# Fitting a nanobody to a GCN5-like acetyltransferase

A histidine on a β-strand is the landmark of this site, offering a ring for both packing and hydrogen bonding. Nearby lie a hydrophobic pocket and a helix bearing charged side chains. The target is a GCN5-like N-acetyltransferase from Photobacterium sp., and the binder is a nanobody, numbered sequentially along its chain. Every structure and effect on binding here comes from a model's predictions, not from measurement.

Target sequence: MTQFTSERLLLERLVHSVSDASKAQLIAQIPSLLEADVVENLPPYFHAIDSEAKAVRWLDRMLSESELFLVRQKHGDDLMGFLFVSPDPAGEVHIGYLLGKAHWRKGYAFELLQRFISYAQTRDEWKVLIGGVEVSNTASSNLLTKLGFAPQQSSKGVVFYRYSLD

Starting nanobody: QVQLVESGGGLVQAGGSLRLSCAASGRTFSAYAMGWFRQAPGKERDIVAAIRTVDGETYYADSVKGRFTISRDNAKNTVYLQMNSLKPEDTAVYYCNAGRSPLPRDYDEDSWGQGTQVTVSS

Here is the predicted structure of the unmutated complex.
Amino acid sequence: MTQFTSERLLLERLVHSVSDASKAQLIAQIPSLLEADVVENLPPYFHAIDSEAKAVRWLDRMLSESELFLVRQKHGDDLMGFLFVSPDPAGEVHIGYLLGKAHWRKGYAFELLQRFISYAQTRDEWKVLIGGVEVSNTASSNLLTKLGFAPQQSSKGVVFYRYSLD
Amino acid sequence: QVQLVESGGGLVQAGGSLRLSCAASGRTFSAYAMGWFRQAPGKERDIVAAIRTVDGETYYADSVKGRFTISRDNAKNTVYLQMNSLKPEDTAVYYCNAGRSPLPRDYDEDSWGQGTQVTVSS
Repeated sequence: MTQFTSERLLLERLVHSVSDASKAQLIAQIPSLLEADVVENLPPYFHAIDSEAKAVRWLDRMLSESELFLVRQKHGDDLMGFLFVSPDPAGEVHIGYLLGKAHWRKGYAFELLQRFISYAQTRDEWKVLIGGVEVSNTASSNLLTKLGFAPQQSSKGVVFYRYSLD
Repeated sequence: QVQLVESGGGLVQAGGSLRLSCAASGRTFSAYAMGWFRQAPGKERDIVAAIRTVDGETYYADSVKGRFTISRDNAKNTVYLQMNSLKPEDTAVYYCNAGRSPLPRDYDEDSWGQGTQVTVSS
């Protein structure tokens, strides 16, 4: 079971075999986490997740398209957000994240991604991390640049940033 | 760009079986997973099953676990969905999709085919 920590965060990979009780508790928290401000710059299938039924469908999609990590407070286990990790056969790993609005501007996104980069370096099959950022999202582009990502190409309003793994 | 062509749909009685196929083509193809979605009239498009490209690990929505099996033939670049013990609530248009990443990515609206209709009569 993949699980690792930073100074303030616990990152835990959600697996298909998670208990029904744990999944139900997660589903109940998703609507309040995915509020309009949080998902504004995200694809349409992140929007209007305002019921448990919609949260189930959203979660199923996330699990089908990524290795999904829960981002929790290290002490207290409060759900703070998600990290989406999508490796392909060539070792190109697409990543994305979101944090609930209560957790913005506290350094959590940098801490989350910095710790994830350390984890990614232990994966021999992974060659490069790729983050796509909408051109209007200067906060995310500044964050990725600070972490050592470099912009490579843009397509249809998205700039892709790359970080080479050794 | 990947082109996906679904086939194998049809009309079947409850309890019956169908096998869907999704042929993938394109110059360069890179995805985290290949998946099947379905959309019933008046409802949203929901994931049904996915198969991970790096190792063939499978994912199934709870509503189809134990009844549906996804598989891949890498030589033919084709993904299959074996649907057994079909129920009327499985009636939908079934779409194949290449799931590259949920966040953030290019527009891929044209990566969906026209789908294949599955109708399960009671």

Each trial is compared with the reference, the best design so far, whose changes it inherits. Changes always refer to the nanobody.

## The CDR loops and the target's strands

Trial 1 makes Y32H in CDR1, Y59N in CDR2 and S101L in CDR3. Y32 lies against target E65 to E67, S86 and P87 and hydrogen-bonds to the E67 backbone; Y59 bonds to target D60; S101 touches the landmark, H94. Predicted affinity falls sharply. The model cannot place this variant reliably, perhaps because two well-connected tyrosines go at once.

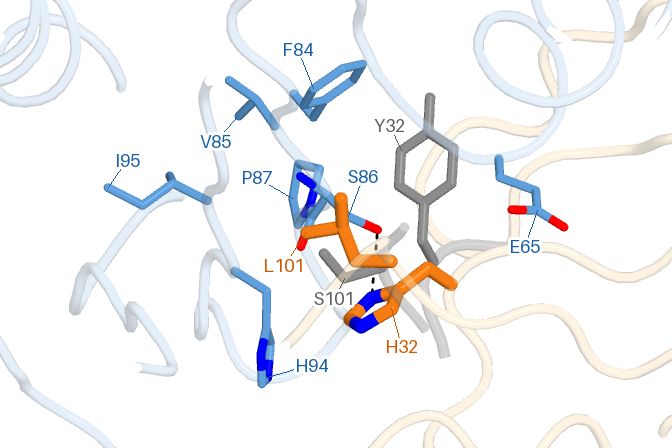
Y32H and S101L near target E65, S86 and H94, with old side chains gray, new ones orange and target residues blue. The close-ups each come from a single predicted structure, whose polar contacts are dashed; some don't hold up in repeat predictions, and the text doesn't count them.

Trial 2 combines S30K, T58Y and Y107F. S30 grazes target D88, T58 grazes H16, and Y107 has no steady partner. The predicted effect is strongly negative. The new residues are just as peripheral, and although binder S101 leaves target H94, the contacts hardly explain so large a drop.

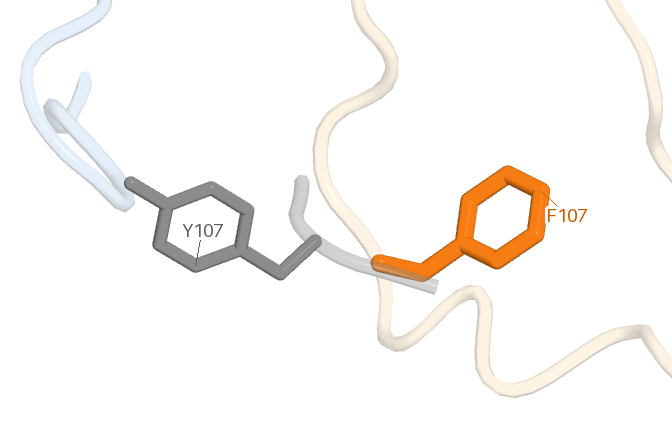
Y107F, with the old binder laid onto the new pose and no target residue close enough to draw.

Trial 3 brings A31V, R52Q and D106S. A31 skims target D88 and P89, R52 forms a salt bridge with E67 while sitting near R13, and D106 hydrogen-bonds to S155. The modelled interaction gets much weaker. No dependable pose emerges, possibly because two charged contacts are disturbed together.

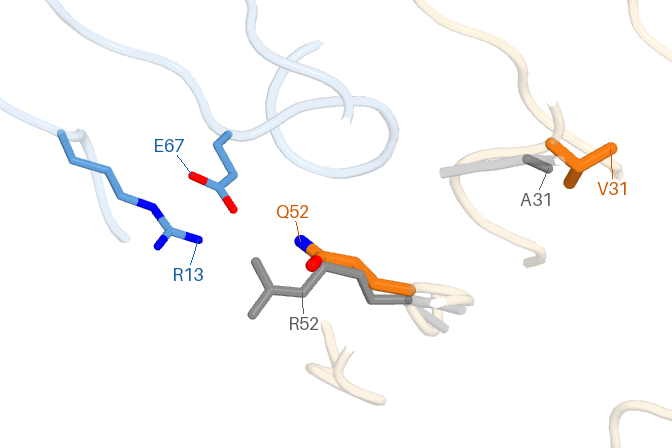
R52Q and A31V, with target R13 and E67.

Trial 4 pairs A31R, at the edge by target D88 and P89, with S101N, where the serine rests on H94. The pair is predicted to be helpful and enters the reference. R31 stays marginal, but N101 hydrogen-bonds to target S86 and the backbones of F84 and H94. Binder R100 also engages S86 and H94, and R105 pairs with target E134. An amide, both donor and acceptor, suits exposed strand backbone, so N101 is the likelier contributor, though it is not tested alone.

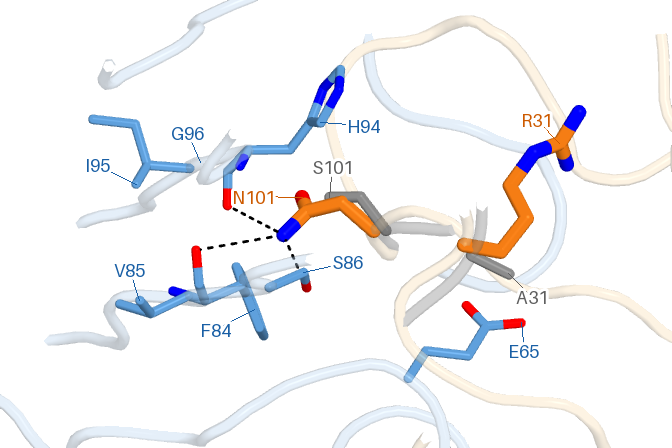
S101N and A31R, with target F84, S86 and H94.

Trial 5 makes F29T, Y59L, P104Y and D108E. F29 brushes target P89, Y59 contacts H16, D60 and L63, P104 only skims G132 and F160, and D108 has no regular contact. Predicted affinity rises, and all four are carried forward. Y104 lies against target H94 and F160 and hydrogen-bonds to H94 and the I130 backbone, plausibly filling space the proline left empty. L59 keeps only the L63 contact, so the bond to D60 appears dispensable. T29 and E108 contribute few or no contacts.

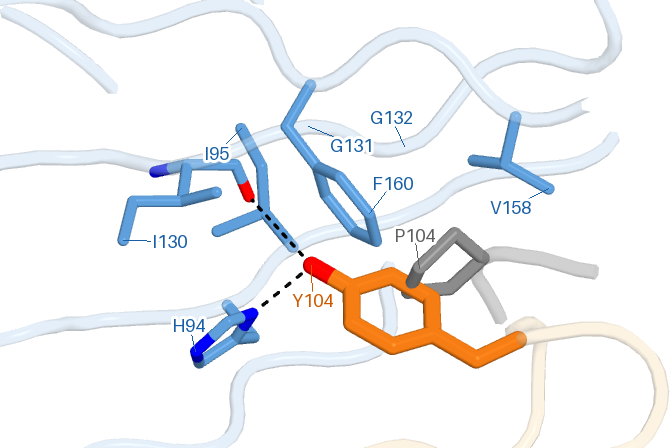
P104Y among target H94, I130 and F160.

## CDR3 between the pocket and the helix

Trial 6 changes CDR3 with N97R, R100T, P102L and L103F. N97 grazes target E65, while R100 touches H94 and bonds through its backbone to S86. P102 nestles against M62, E65, S66 and F84 with a backbone bond to Y45, and L103 fills the pocket of L42, F46, F84, G96 and Y97. The predicted effect is negative, so the reference stands. F103 stays in the pocket and R97 pairs with E65, though near the like-charged R61. L102 shifts to H94, T100 loosens, and binder N101 loses its bonds to F84 and S86, suggesting that the loop needs proline's shape.

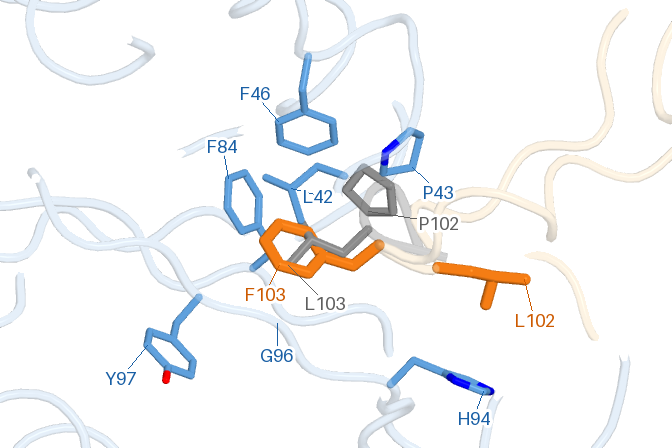
L103F and P102L, with target L42, F46, F84 and H94.

Trial 7 tries S30G, R100S and Y104E. S30 is near target D88, R100 meets S86 and H94, and Y104 contacts H94, I130 and F160. The set is predicted to be very harmful. The binder finds no convincing position; a carboxylate is probably a poor substitute for a ring beside F160.

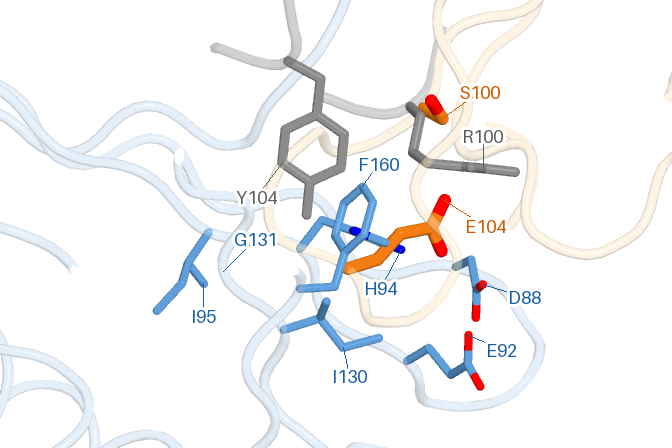
Y104E and R100S, laid onto the earlier design's pose, near target H94, I130 and F160.

Trial 8 introduces T53W, N97H and G99A. T53 rests on target P89, and the other two just reach E65. These changes are predicted to be harmless, but with no gain they are not kept. W53 still meets P89, H97 hydrogen-bonds to E65, and A99 leans on it. Added contacts do not necessarily improve a prediction.

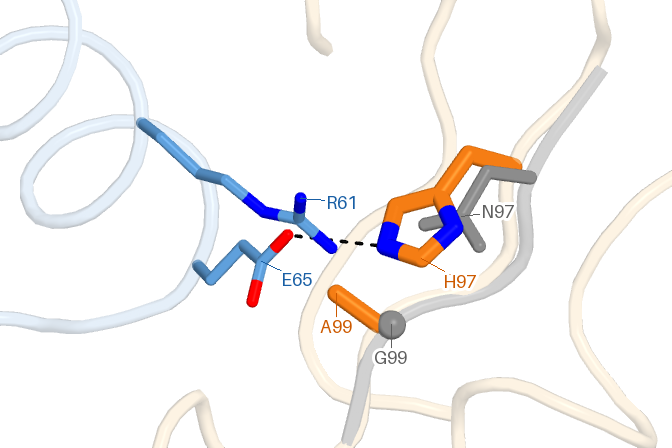
N97H and G99A beside target R61 and E65.

Trial 9 combines R52Y, R100K, N101H and P102L. R52 pairs with target E67, R100 and N101 both engage S86 and H94, and P102 sits by M62 and F84. Predicted affinity falls steeply. Without a trustworthy pose the cause is uncertain, though both the salt bridge and the proline are gone.

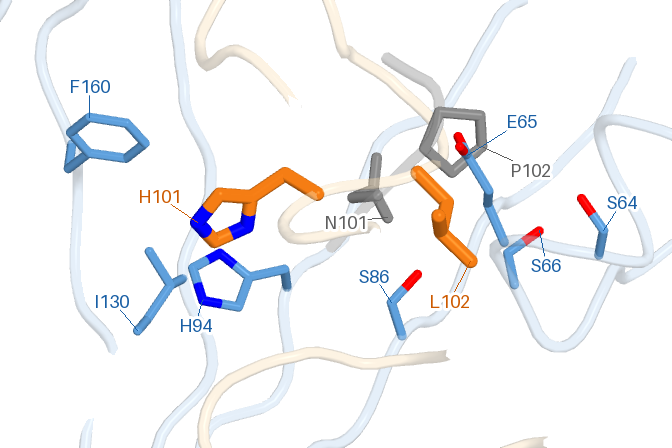
P102L and N101H, laid onto the earlier design's pose, with target E65, S86 and H94.

Trial 10 makes T53I, against target P89, and P102I, where the proline bonds to Y45 and contacts M62, E65, S66 and F84. The modelled interaction gets weaker. I53 keeps P89, but I102 only brushes P43, Y45 and F46, and binder R100 and N101 lose their bonds to S86 and F84 respectively. Since position 53 accepts even tryptophan, losing the proline is the likelier cause.

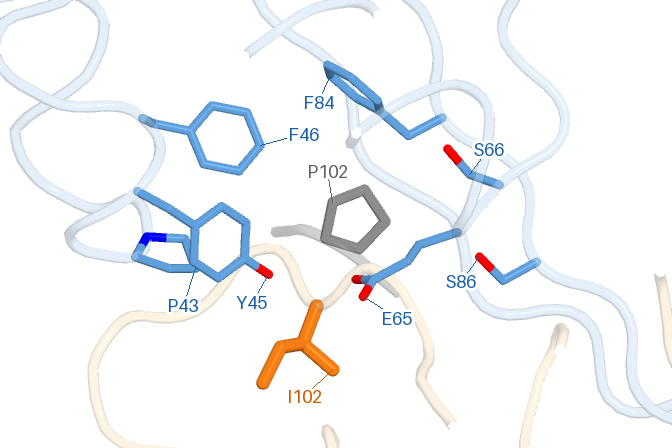
P102I with target P43, Y45, F46 and F84.

## CDR3's flanks and the neighbouring loops

Trial 11 brings N97F, R100K, N101S and R105L. N97 skims target E65, R100 and N101 engage S86 and H94, and R105 forms a salt bridge with E134. Predicted affinity holds about level, and the reference is unchanged. F97 rests on E65, K100 on H94 and L105 on V158, while binder E57 pairs with target R13. S101 makes only light contact, and binder Y104 loses its bond to H94. The gains may offset the losses, so N101 is not indispensable.

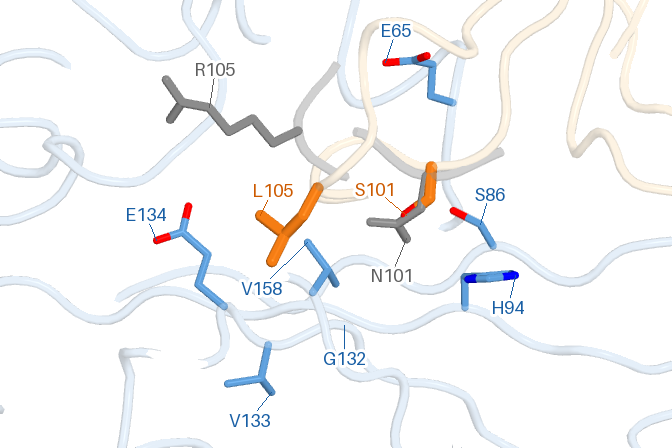
N101S and R105L, with target S86, H94, E134 and V158.

Trial 12 tests E57N, Y104I and R105H. E57 grazes target H16, Y104 contacts H94, I130 and F160, and R105 pairs with E134. The predicted effect is heavily negative. The model settles on no clear complex. Position 105 has just accepted leucine, so suspicion falls more on losing the ring and hydroxyl of Y104.

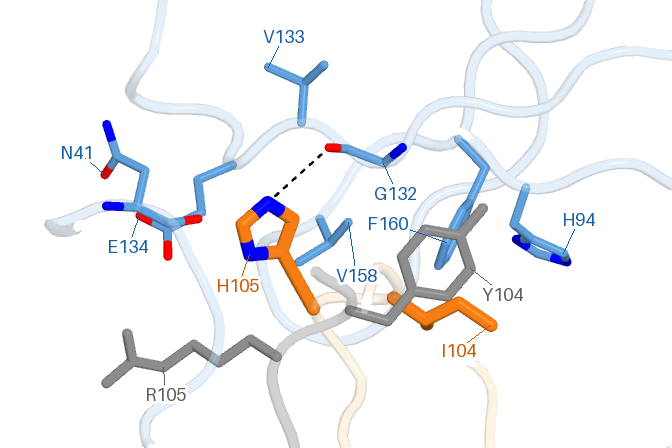
R105H and Y104I near target H94, E134 and F160.

Trial 13 makes R100T and R105T, replacing one arginine at target S86 and H94 and another paired with E134. The predicted effect is neutral, and neither is kept. T100 preserves both contacts, which makes sense as the bond to S86 uses its backbone. T105 hydrogen-bonds to E65 instead, and binder D106 gains a salt bridge with target R61. Both arginines appear replaceable.

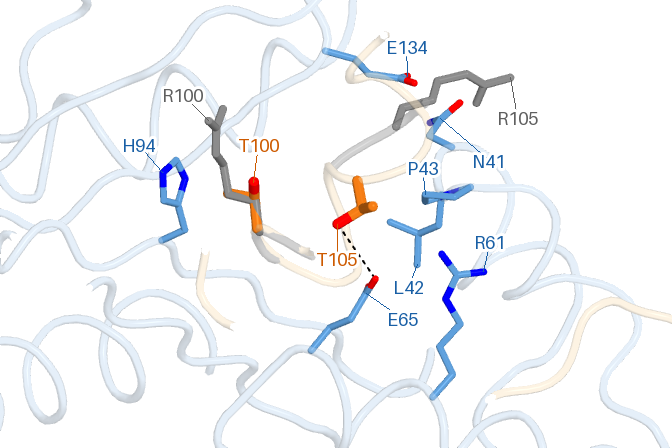
R100T and R105T, with target E65, H94 and E134.

Trial 14 applies L59Y, R100Y and L103K. L59 touches target L63, R100 meets S86 and H94, and L103 occupies the pocket by F46 and F84. The modelled interaction becomes far weaker. No reliable pose results. Tyrosine is the starting residue at 59, so a charge in the greasy pocket is a likelier cause, although Y100 may contribute.

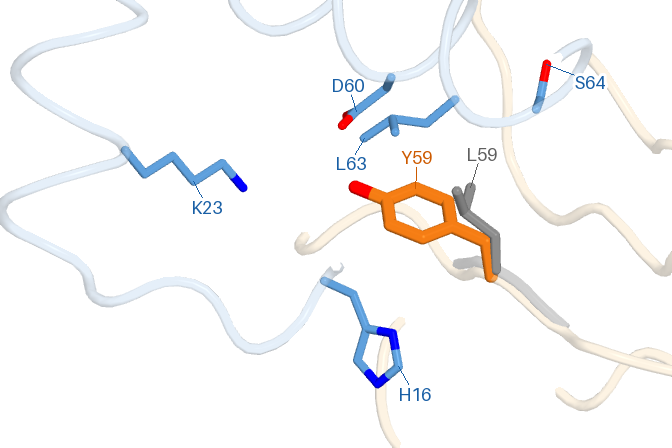
L59Y, laid onto the earlier design's pose, with target H16, D60 and L63.

Trial 15 makes E57Y, R100V, P102I and Y104L. E57 is near target H16, R100 and Y104 both lie against H94, and P102 contacts M62 and F84. Predicted affinity drops a long way. The placement is uncertain, consistent with losing both the proline's shape and the tyrosine's hydrogen bonds.

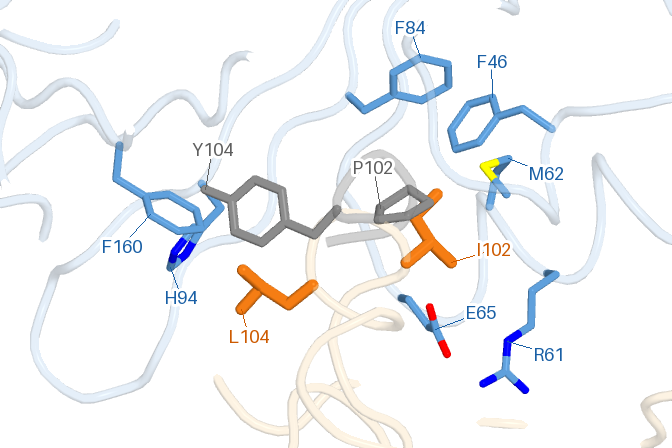
P102I and Y104L, with target M62, F84, H94 and F160.

Trial 16 introduces Y32R, V54D, L59E and N101R. Y32 spans target S64 to E67, S86 and P87, V54 touches D88 and P89, L59 touches L63, and N101 bonds to the strands. Together they are predicted to be severely harmful. No credible pose remains. All four add charge at existing contacts, and D54 could be repelled by target D88.

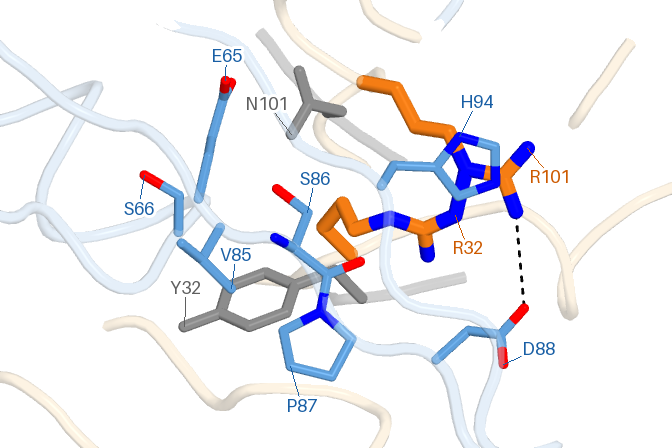
Y32R and N101R among target E65, S86, P87 and H94.

## CDR1 and the base of CDR3

Trial 17 combines T29K, Y32N, G99R and L103M. T29 skims target D88 to A90, Y32 covers the patch around E67 and P87, G99 grazes E65, and L103 fills the pocket. The predicted effect is markedly negative. K29 stays peripheral, M103 keeps most pocket contacts, and R99 pairs with E65 but crowds the like-charged R61. N32 reaches only S86, and binder R52 loses its salt bridge to E67. Losing the broad tyrosine contact probably matters, as in the other variants at 32.

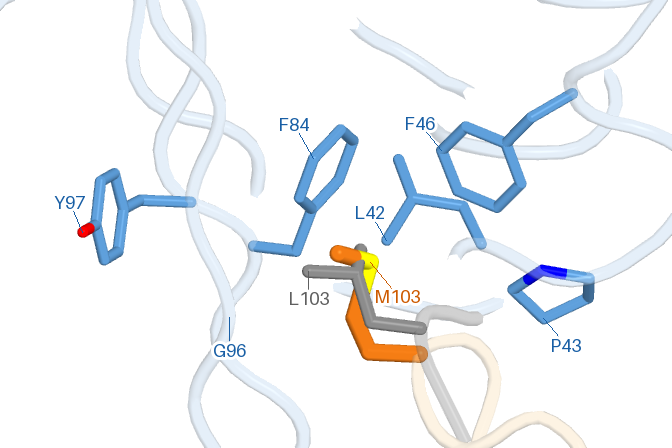
L103M among target L42, F46, F84 and Y97.

Trial 18 makes S30R, N97H and R105S. S30 brushes target D88, N97 brushes E65, and R105 pairs with E134. The modelled interaction gets stronger, and all three join the reference. R30 forms a salt bridge with target E92, H97 rests on E65, and S105 hydrogen-bonds to E65. Binder D106 now meets target Y45 and R61, and Y107 reaches V158. Similar contacts around E65 bring no gain in trials 8 and 13, which points tentatively to R30.

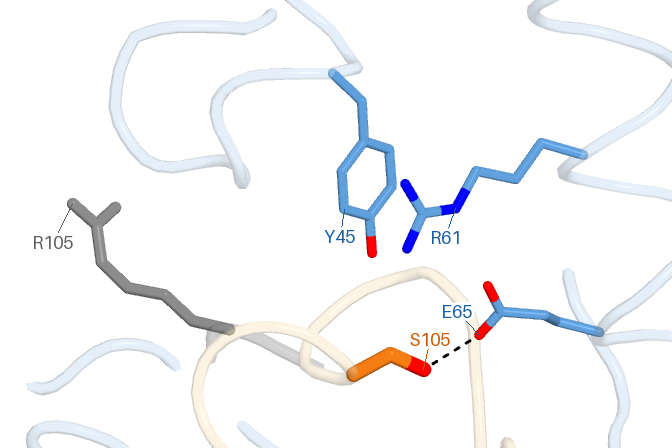
R105S, with the old binder laid onto the new pose, beside target Y45, R61 and E65.

## What the target asks of a binder

The best design overall comes from trial 18 and carries F29T, S30R, A31R, Y59L, N97H, S101N, P104Y, R105S and D108E. Its interface is modelled confidently, and its predicted binding is far better than the start's.

Final nanobody: QVQLVESGGGLVQAGGSLRLSCAASGRTTRRYAMGWFRQAPGKERDIVAAIRTVDGETLYADSVKGRFTISRDNAKNTVYLQMNSLKPEDTAVYYCHAGRNPLYSDYEEDSWGQGTQVTVSS

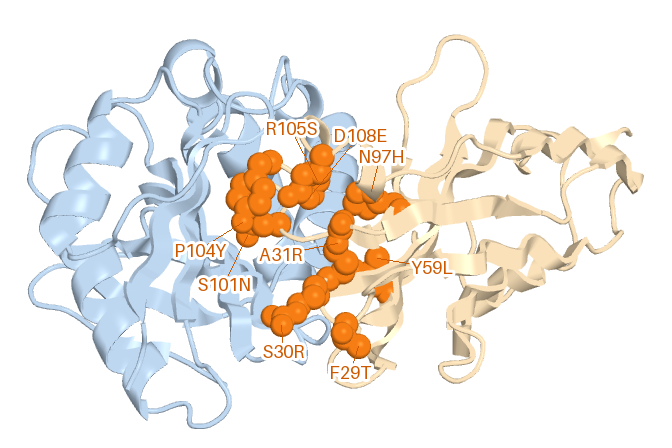
The final complex, with the target pale blue, the binder pale orange and side chains that differ from the start as orange spheres.

The predictions favor a core of binder Y32 across target S64 to E67 and P87, P102 between M62 and F84, L103 in the L42, F46 and F84 pocket, and Y104 against H94 and F160. Once these are in place, every variant replacing one fares worse, though always alongside other changes. At 101, they favor a small polar residue, particularly asparagine, facing S86 and H94.

Around this core, the favored design puts arginine at 30 near target E92, a small hydroxyl at 105 near E65, and aspartate at 106 near R61. Its framework residues F37, D46 and I47 rest along the target helix. Positions 53, 97, 100 and 105 tolerate some variety.

The predictions argue against charge in the pocket, bulky residues at 101, and losing the proline or either core tyrosine. Replacing R52 also calls for caution, since both variants doing so fare badly, even though its salt bridge is absent from the final model.